Changing a nanobody against ApaG, candidate by candidate

The starting design was a 124-residue nanobody set against ApaG, annotated as a Co2+/Mg2+ efflux protein, from Flavobacteriales. Every structure and binding outcome described here came from computation, and none was measured.

Target sequence, possibly one domain of the protein: MESAITSGVKVTVNTRYMQEQSEPGKGAFLFAYDVFITNNNLYPVQLLSRHWIIYDSLFPKREIRGEGVVGEKPIIEPGETFRYQSFCDLHSSIGWMQGEYLFRVDGNQQLLEVTIPKFELMLPEQMN

Starting nanobody: QVQLQESGGGLVQAGGSLRLSCAASGRSISGYPMGWFRQAPGKEREFVAAIFVSGVLTYDADSVKGRFAISRDNAKNTVYLQMNSLKPEDTAVYYCAATTDPGNLGKAKAYDYWGQGTQVTVSS

Predicted complex (target, then binder):
């Protein structure tokens, strides 16, 4: 579990290796990541976009940008937590992800760049 | 930007086969999970199949499971949909799509880039 706070927005990430859905003998390692985004501000914020950097230890990094998350641009009310799950497949058994979200303060044009903490993607036996 | 162009559609008899291609340009698709969707006249766009970045892990809609197979060739910057045992209810415009967020591969709104579509018509 990794966490970061930026401009009153807390991002927490948990990861799981998806053993049954992976094909290690074919170089396919699937990871799930659960993201928890808590708005500690007194005003609502809306998630607009995401930027991910994905490191696959034996391969070139991937840089990804997209609108929203999982097809949504949630408005997170003061004190509320938005949760979503997504997936990342790697060619290697170890790597990591990091990035940022872009939020807008609901009701005006102020933008917040919110850090997504670096988190590792690795098999359970490699977590010793 | 990723630009996607489908091809390989056409008219085919029930029980027949077609292979759709989705050629990408502007950027490599090697970092993108990819999907196929279809839309029949008067119906909403529905999920058909998706493939992760590795090219190994796939997910298929129940309606096409065992009949359709998605694949990718990153060297050719192309995604394929092999369609076998075609039925009249498979008649639709087929769209290729790319996402950066595979948390909901079965939902069209989770995809960032879309092709123009290719018509598949299955006669009885």

Residues are numbered sequentially along each chain, without an antibody numbering scheme. The binder sat mainly on its CDR2 and CDR3 loops. In CDR2, F52 lay against target L30, F87 and D89, while V53 and S54 hydrogen-bonded to D89, and V56 and L57 rested around target E23 and A28. In CDR3, T100, D101 and D112 gathered around target R50, P102 met target F87, and the G103 backbone bonded to target S86. Each candidate was made from the best design so far, the incumbent, and compared with it.

1. D112E lengthened an acidic CDR3 residue that formed a salt bridge with target R50. Predicted affinity went up. The glutamate made the same bridge, so the contacts did not explain the gain, although an extra methylene may have let the charges meet more comfortably. This candidate became the incumbent.

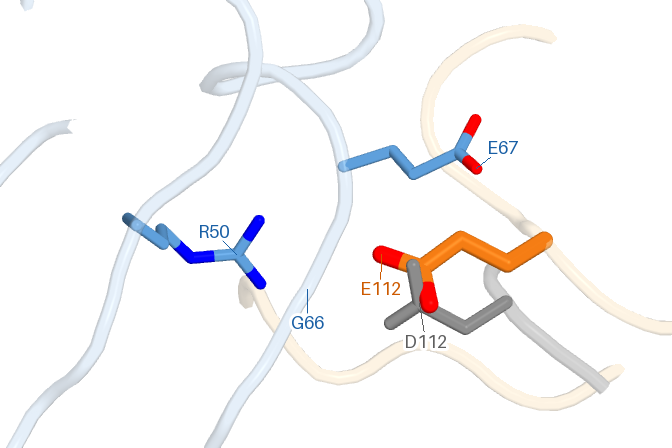
D112E near target R50, G66 and E67, with the old side chain in gray, the new one in orange and target residues in blue. In every panel, a dashed line is a polar contact in that particular model; only those that persist from model to model count as bonds in the text.

2. P102V replaced the CDR3 proline that rested against target F87. Owing to this change, the modelled complex weakened greatly. Valine still met F87 and also reached target S86, so no missing contact accounted for the loss. Proline restricts the backbone, and its ring probably held the loop in a suitable shape. P102 stayed.

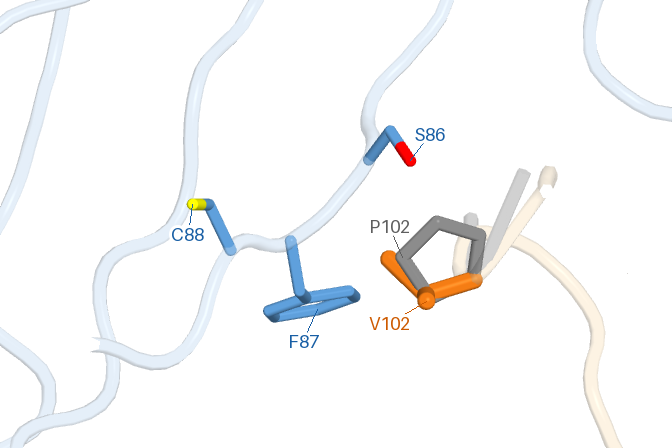
P102V beside target S86, F87 and C88.

3. D101F put an aromatic ring in place of a CDR3 aspartate that, in the incumbent, touched target R50 and V70 and hydrogen-bonded to S86 and the V70 backbone. Predicted binding deteriorated sharply. No reliable bound arrangement emerged, so new contacts could not be read. A bulky ring unable to make those hydrogen bonds presumably suited this polar site poorly, and the change was dropped.

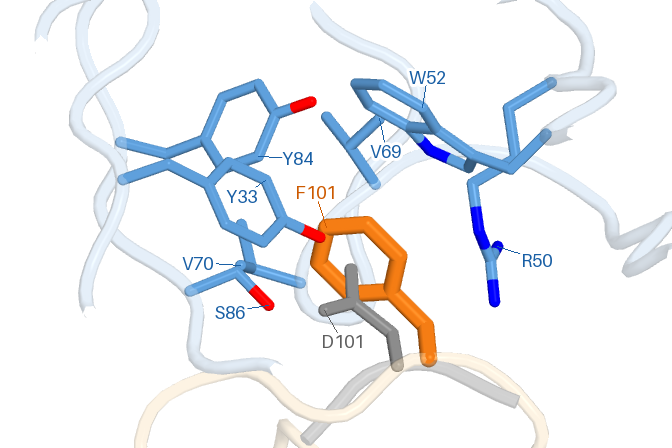
D101F among target residues including R50, V70, Y84 and S86.

4. D101Q offered a longer, neutral amide in place of the same aspartate, with its bonds to target V70 and S86. Engineered into the incumbent, it loosened predicted binding greatly. Glutamine kept the V70 bond but exchanged S86 for target Y84. Binder T100 and G103 lost backbone bonds to R50 and S86, while P102 gained bonds to S86 and F87. The rearranged loop, together with the missing charge near R50, apparently cost more than the new bonds returned. D101 stayed.

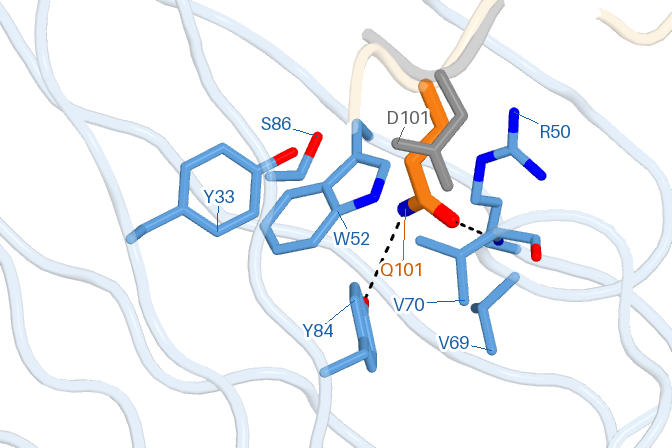
D101Q with target R50, V69, V70, Y84 and S86.

5. A110S added a hydroxyl to a CDR3 alanine that only grazed target V70 and G71. After the change, predicted affinity was about level with the incumbent's. Serine found no lasting partner, suggesting that this edge position contributed little. The change was not kept.

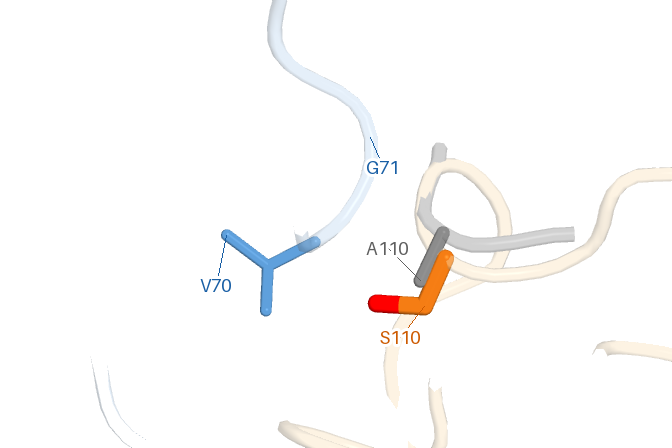
A110S near target V70 and G71.

6. G31N and T100S came together. G31, in CDR1, had brushed target I64, while T100 lay against I64 and bonded to target R50 through both side chain and backbone. The pair made the binder superior to the incumbent in predicted binding. N31 reached target R62, and S100 kept I64 and the side-chain bond to R50, though not the backbone bond. Either the added contact or the smaller residue at 100 could have helped, and neither was tried alone. Both were carried forward.

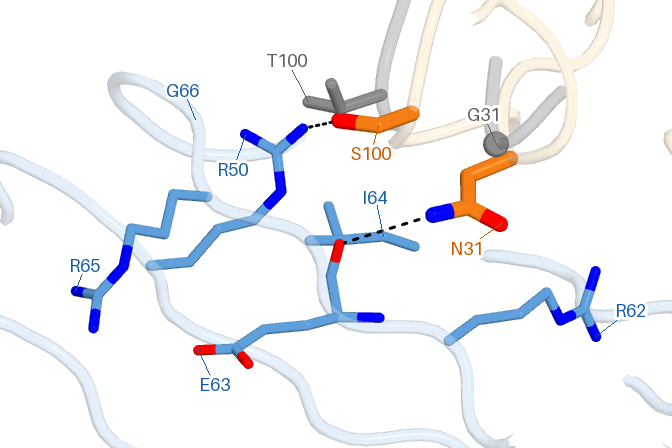
G31N and T100S with target R50, R62 and I64.

7. L57Y enlarged the CDR2 leucine nestled against target S22, E23, A28 and L30. Predicted affinity fell steeply. Tyrosine reached target Q21 and bonded to the A28 backbone but left E23. Over in CDR3, binder D101 lost the R50 salt bridge and V69 contact that it had in the incumbent. The ring may have shifted how the whole binder sat. L57 was retained.

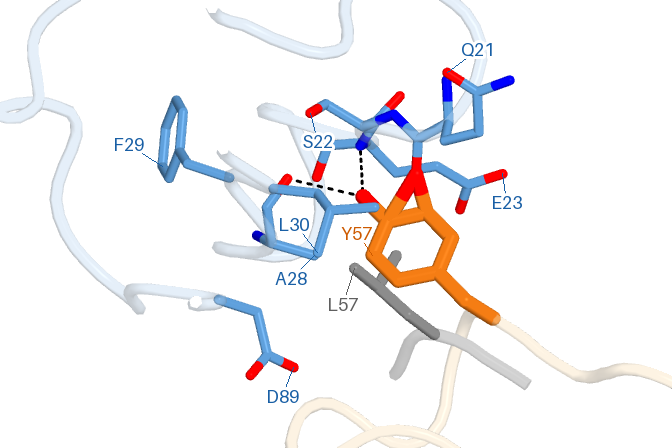
L57Y beside target Q21, S22, E23, A28 and L30.

8. D101S shortened the aspartate that bridged to target R50, touched V69 and V70, and bonded to S86 and the V70 backbone. The complex was predicted to weaken severely as a result. Serine held only the V70 bond, and the backbone bond to S86 passed from binder G103 to P102, as it had with glutamine. The site seemed to need aspartate's particular reach and charge, and serine was discarded.

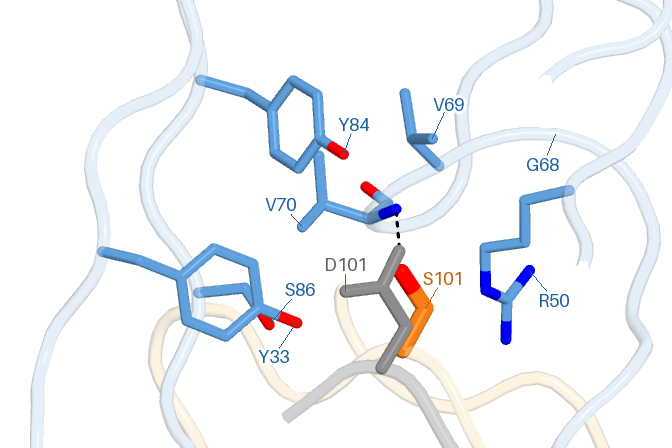
D101S with target R50, V69, V70 and S86.

9. L57F tried a ring without a hydroxyl in the leucine's place against target S22, E23, A28 and L30. Modelled binding deteriorated, though less than with tyrosine. Phenylalanine added target Q21, F29 and D89 but left E23, and binder D101 again lost its R50 bridge and V69 contact. The shared pattern suggested that ring bulk itself was a problem, despite the extra local contacts. The incumbent stood.

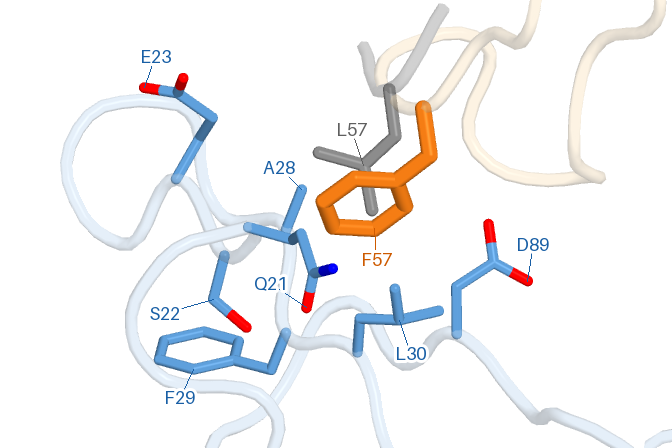
L57F among target residues including Q21, A28, F29, L30 and D89.

10. S100L replaced the CDR3 serine that bonded to target R50 and touched I64. Built into the incumbent, it was predicted to loosen binding greatly. Leucine still met I64 but could bond to R50 only through its backbone. Serine and the original threonine both offered a hydroxyl on a short side chain, which probably suited the arginine better than a larger hydrocarbon. S100 stayed.

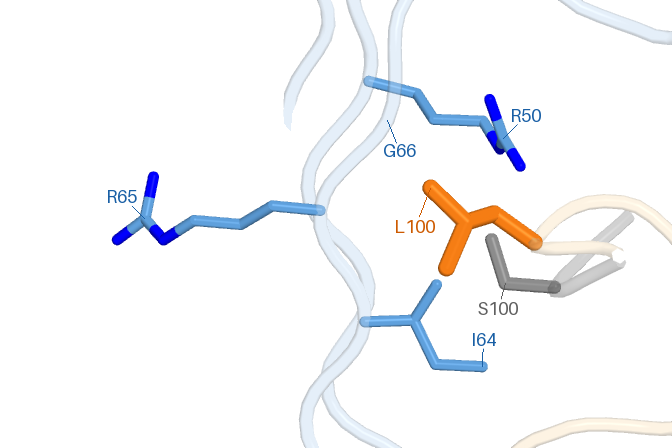
S100L beside target R50 and I64.

11. N31K and V53D charged two binder residues that touched target R62, with V53 also bonding through its backbone to target D89. Afterward the binder showed a loss in predicted affinity. K31 left R62 for the backbone of target E63. D53 formed a salt bridge with R62 but sat close to the like-charged D89, and the backbone bonds from binder positions 53 and 54 to D89 disappeared. Repulsion was a plausible cause, but the two changes were not separated. Neither was kept.

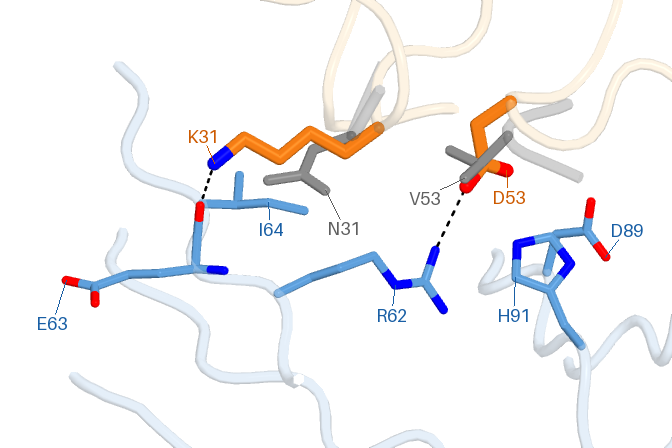
N31K and V53D with target R62, E63 and D89.

12. F52W enlarged the CDR2 ring lying against target L30, F87 and D89. In predicted binding, the candidate was roughly on par with the incumbent. Tryptophan kept the same partners, while binder S54 lost its side-chain bond to D89 and L57 lost touch with L30. The larger surface may have offset those losses. F52 remained.

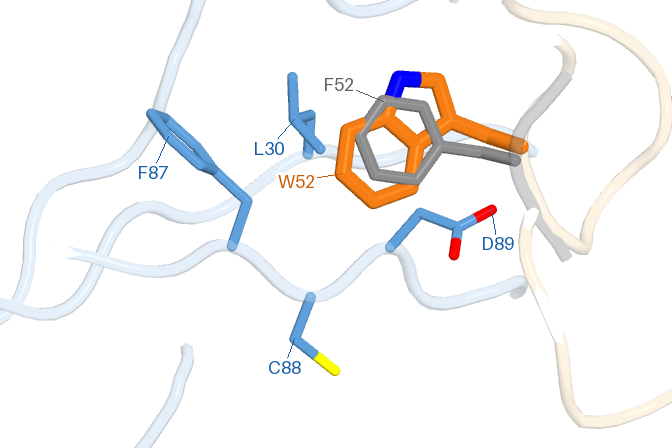
F52W against target L30, F87 and D89.

13. S54T added a methyl group to the CDR2 serine that bonded to target D89 through both backbone and hydroxyl. Predicted affinity rose. Threonine preserved that bonding and also settled against target D89, L90 and H91. The methyl probably filled spare room without disturbing the polar contacts. This candidate became the incumbent.

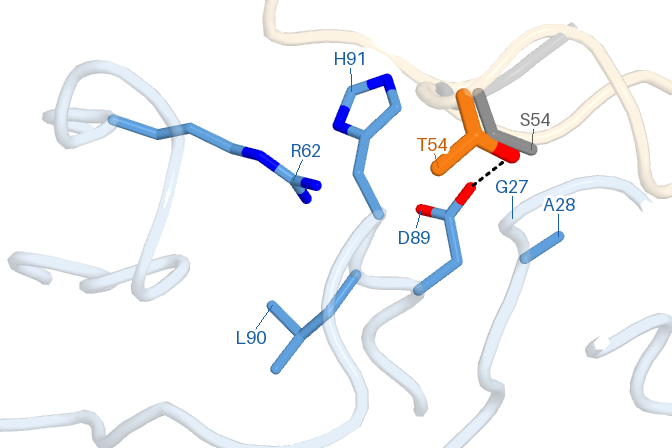
S54T beside target D89, L90 and H91.

14. Y59A was paired with D101Q. Y59, in CDR2, had skimmed target Q21 and L30, while D101 bridged to R50 and bonded to V70 and S86. Together the changes weakened the modelled complex greatly. A59 made no lasting contact, and Q101 again traded S86 for Y84, with no salt bridge. Binder G103 lost its S86 bond as P102 gained backbone bonds, and binder K109 lost target G71 and its bridge to E72. Glutamine alone had already caused a large predicted loss, so it could have explained this one, leaving Y59A's effect unknown. Both were dropped.

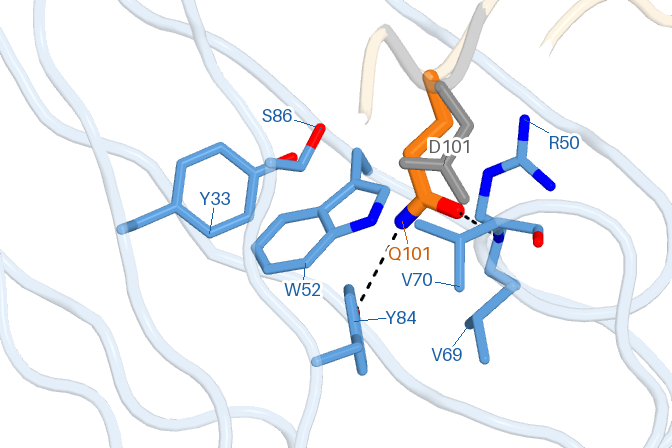
D101Q with target R50, V70, Y84 and S86.

15. S28T altered a CDR1 serine that had no persistent contact with the target. Predicted binding remained essentially unchanged. Threonine also stayed clear of the target, so its methyl presumably had nothing to engage. The incumbent was kept.

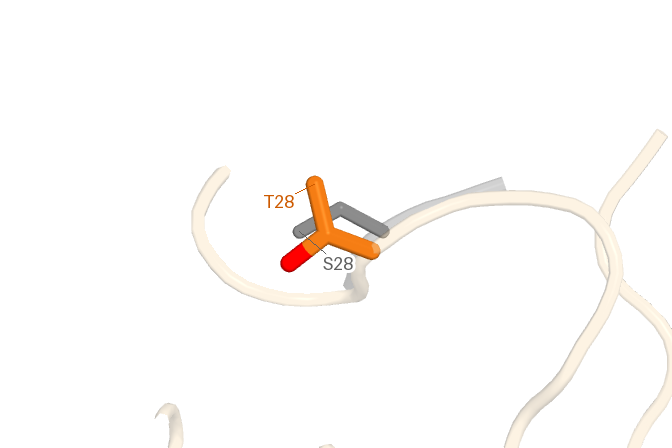
S28T, with no target residue close enough to be drawn.

16. P33V replaced a CDR1 proline that likewise lacked a lasting target contact. Introduced into the incumbent, it tightened predicted binding. Valine made no lasting contact either, so the contacts offered no explanation; an indirect effect on loop shape was possible. The change was carried forward.

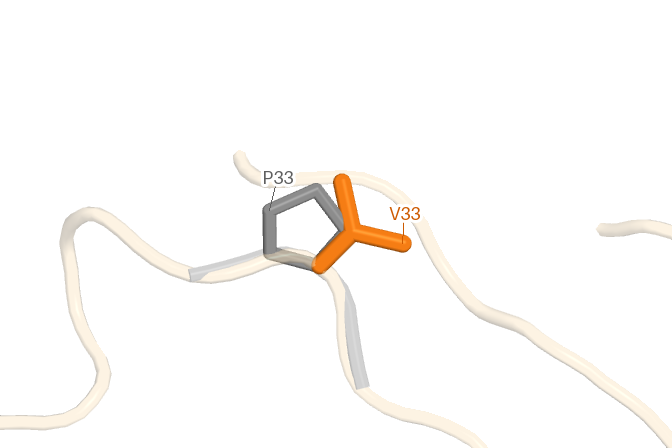
P33V, with no target residue near enough to be shown.

The best design overall combined G31N, P33V, S54T, T100S and D112E. It was predicted to bind far better than the start, with a confidently modelled interface.

Final nanobody: QVQLQESGGGLVQAGGSLRLSCAASGRSISNYVMGWFRQAPGKEREFVAAIFVTGVLTYDADSVKGRFAISRDNAKNTVYLQMNSLKPEDTAVYYCAATSDPGNLGKAKAYEYWGQGTQVTVSS

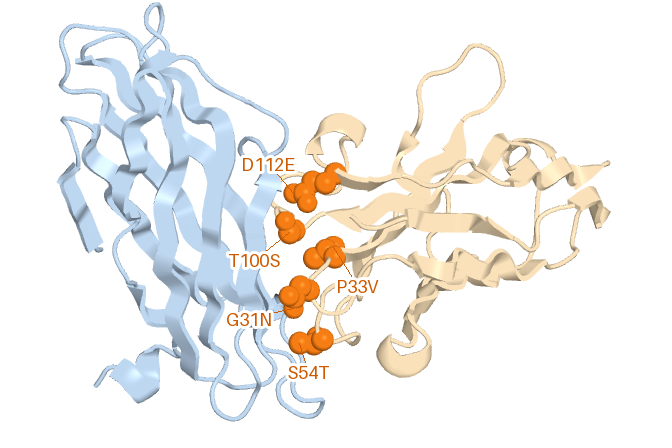
The whole final complex, with the target in pale blue, the binder in pale orange and the side chains that differ from the start as orange spheres.

For this target, the predictions favored a CDR3 fitted closely around R50 and S86: aspartate at binder position 101, a small hydroxyl side chain at 100, proline at 102 against target F87, and glutamate at 112 bridging to R50. In CDR2 they favored an aromatic ring at 52, threonine at 54 bonding to target D89, and leucine at 57. In CDR1 they favored valine at 33, for unclear reasons, and asparagine at 31, though only in company with serine at 100. They argued against every replacement tried at 101 and 102, leucine at 100, aromatic rings at 57, and lysine at 31 combined with an acid at 53 beside target D89. Modest changes that preserved existing salt bridges and side-chain hydrogen bonds generally fared better than those that gained contacts at their expense.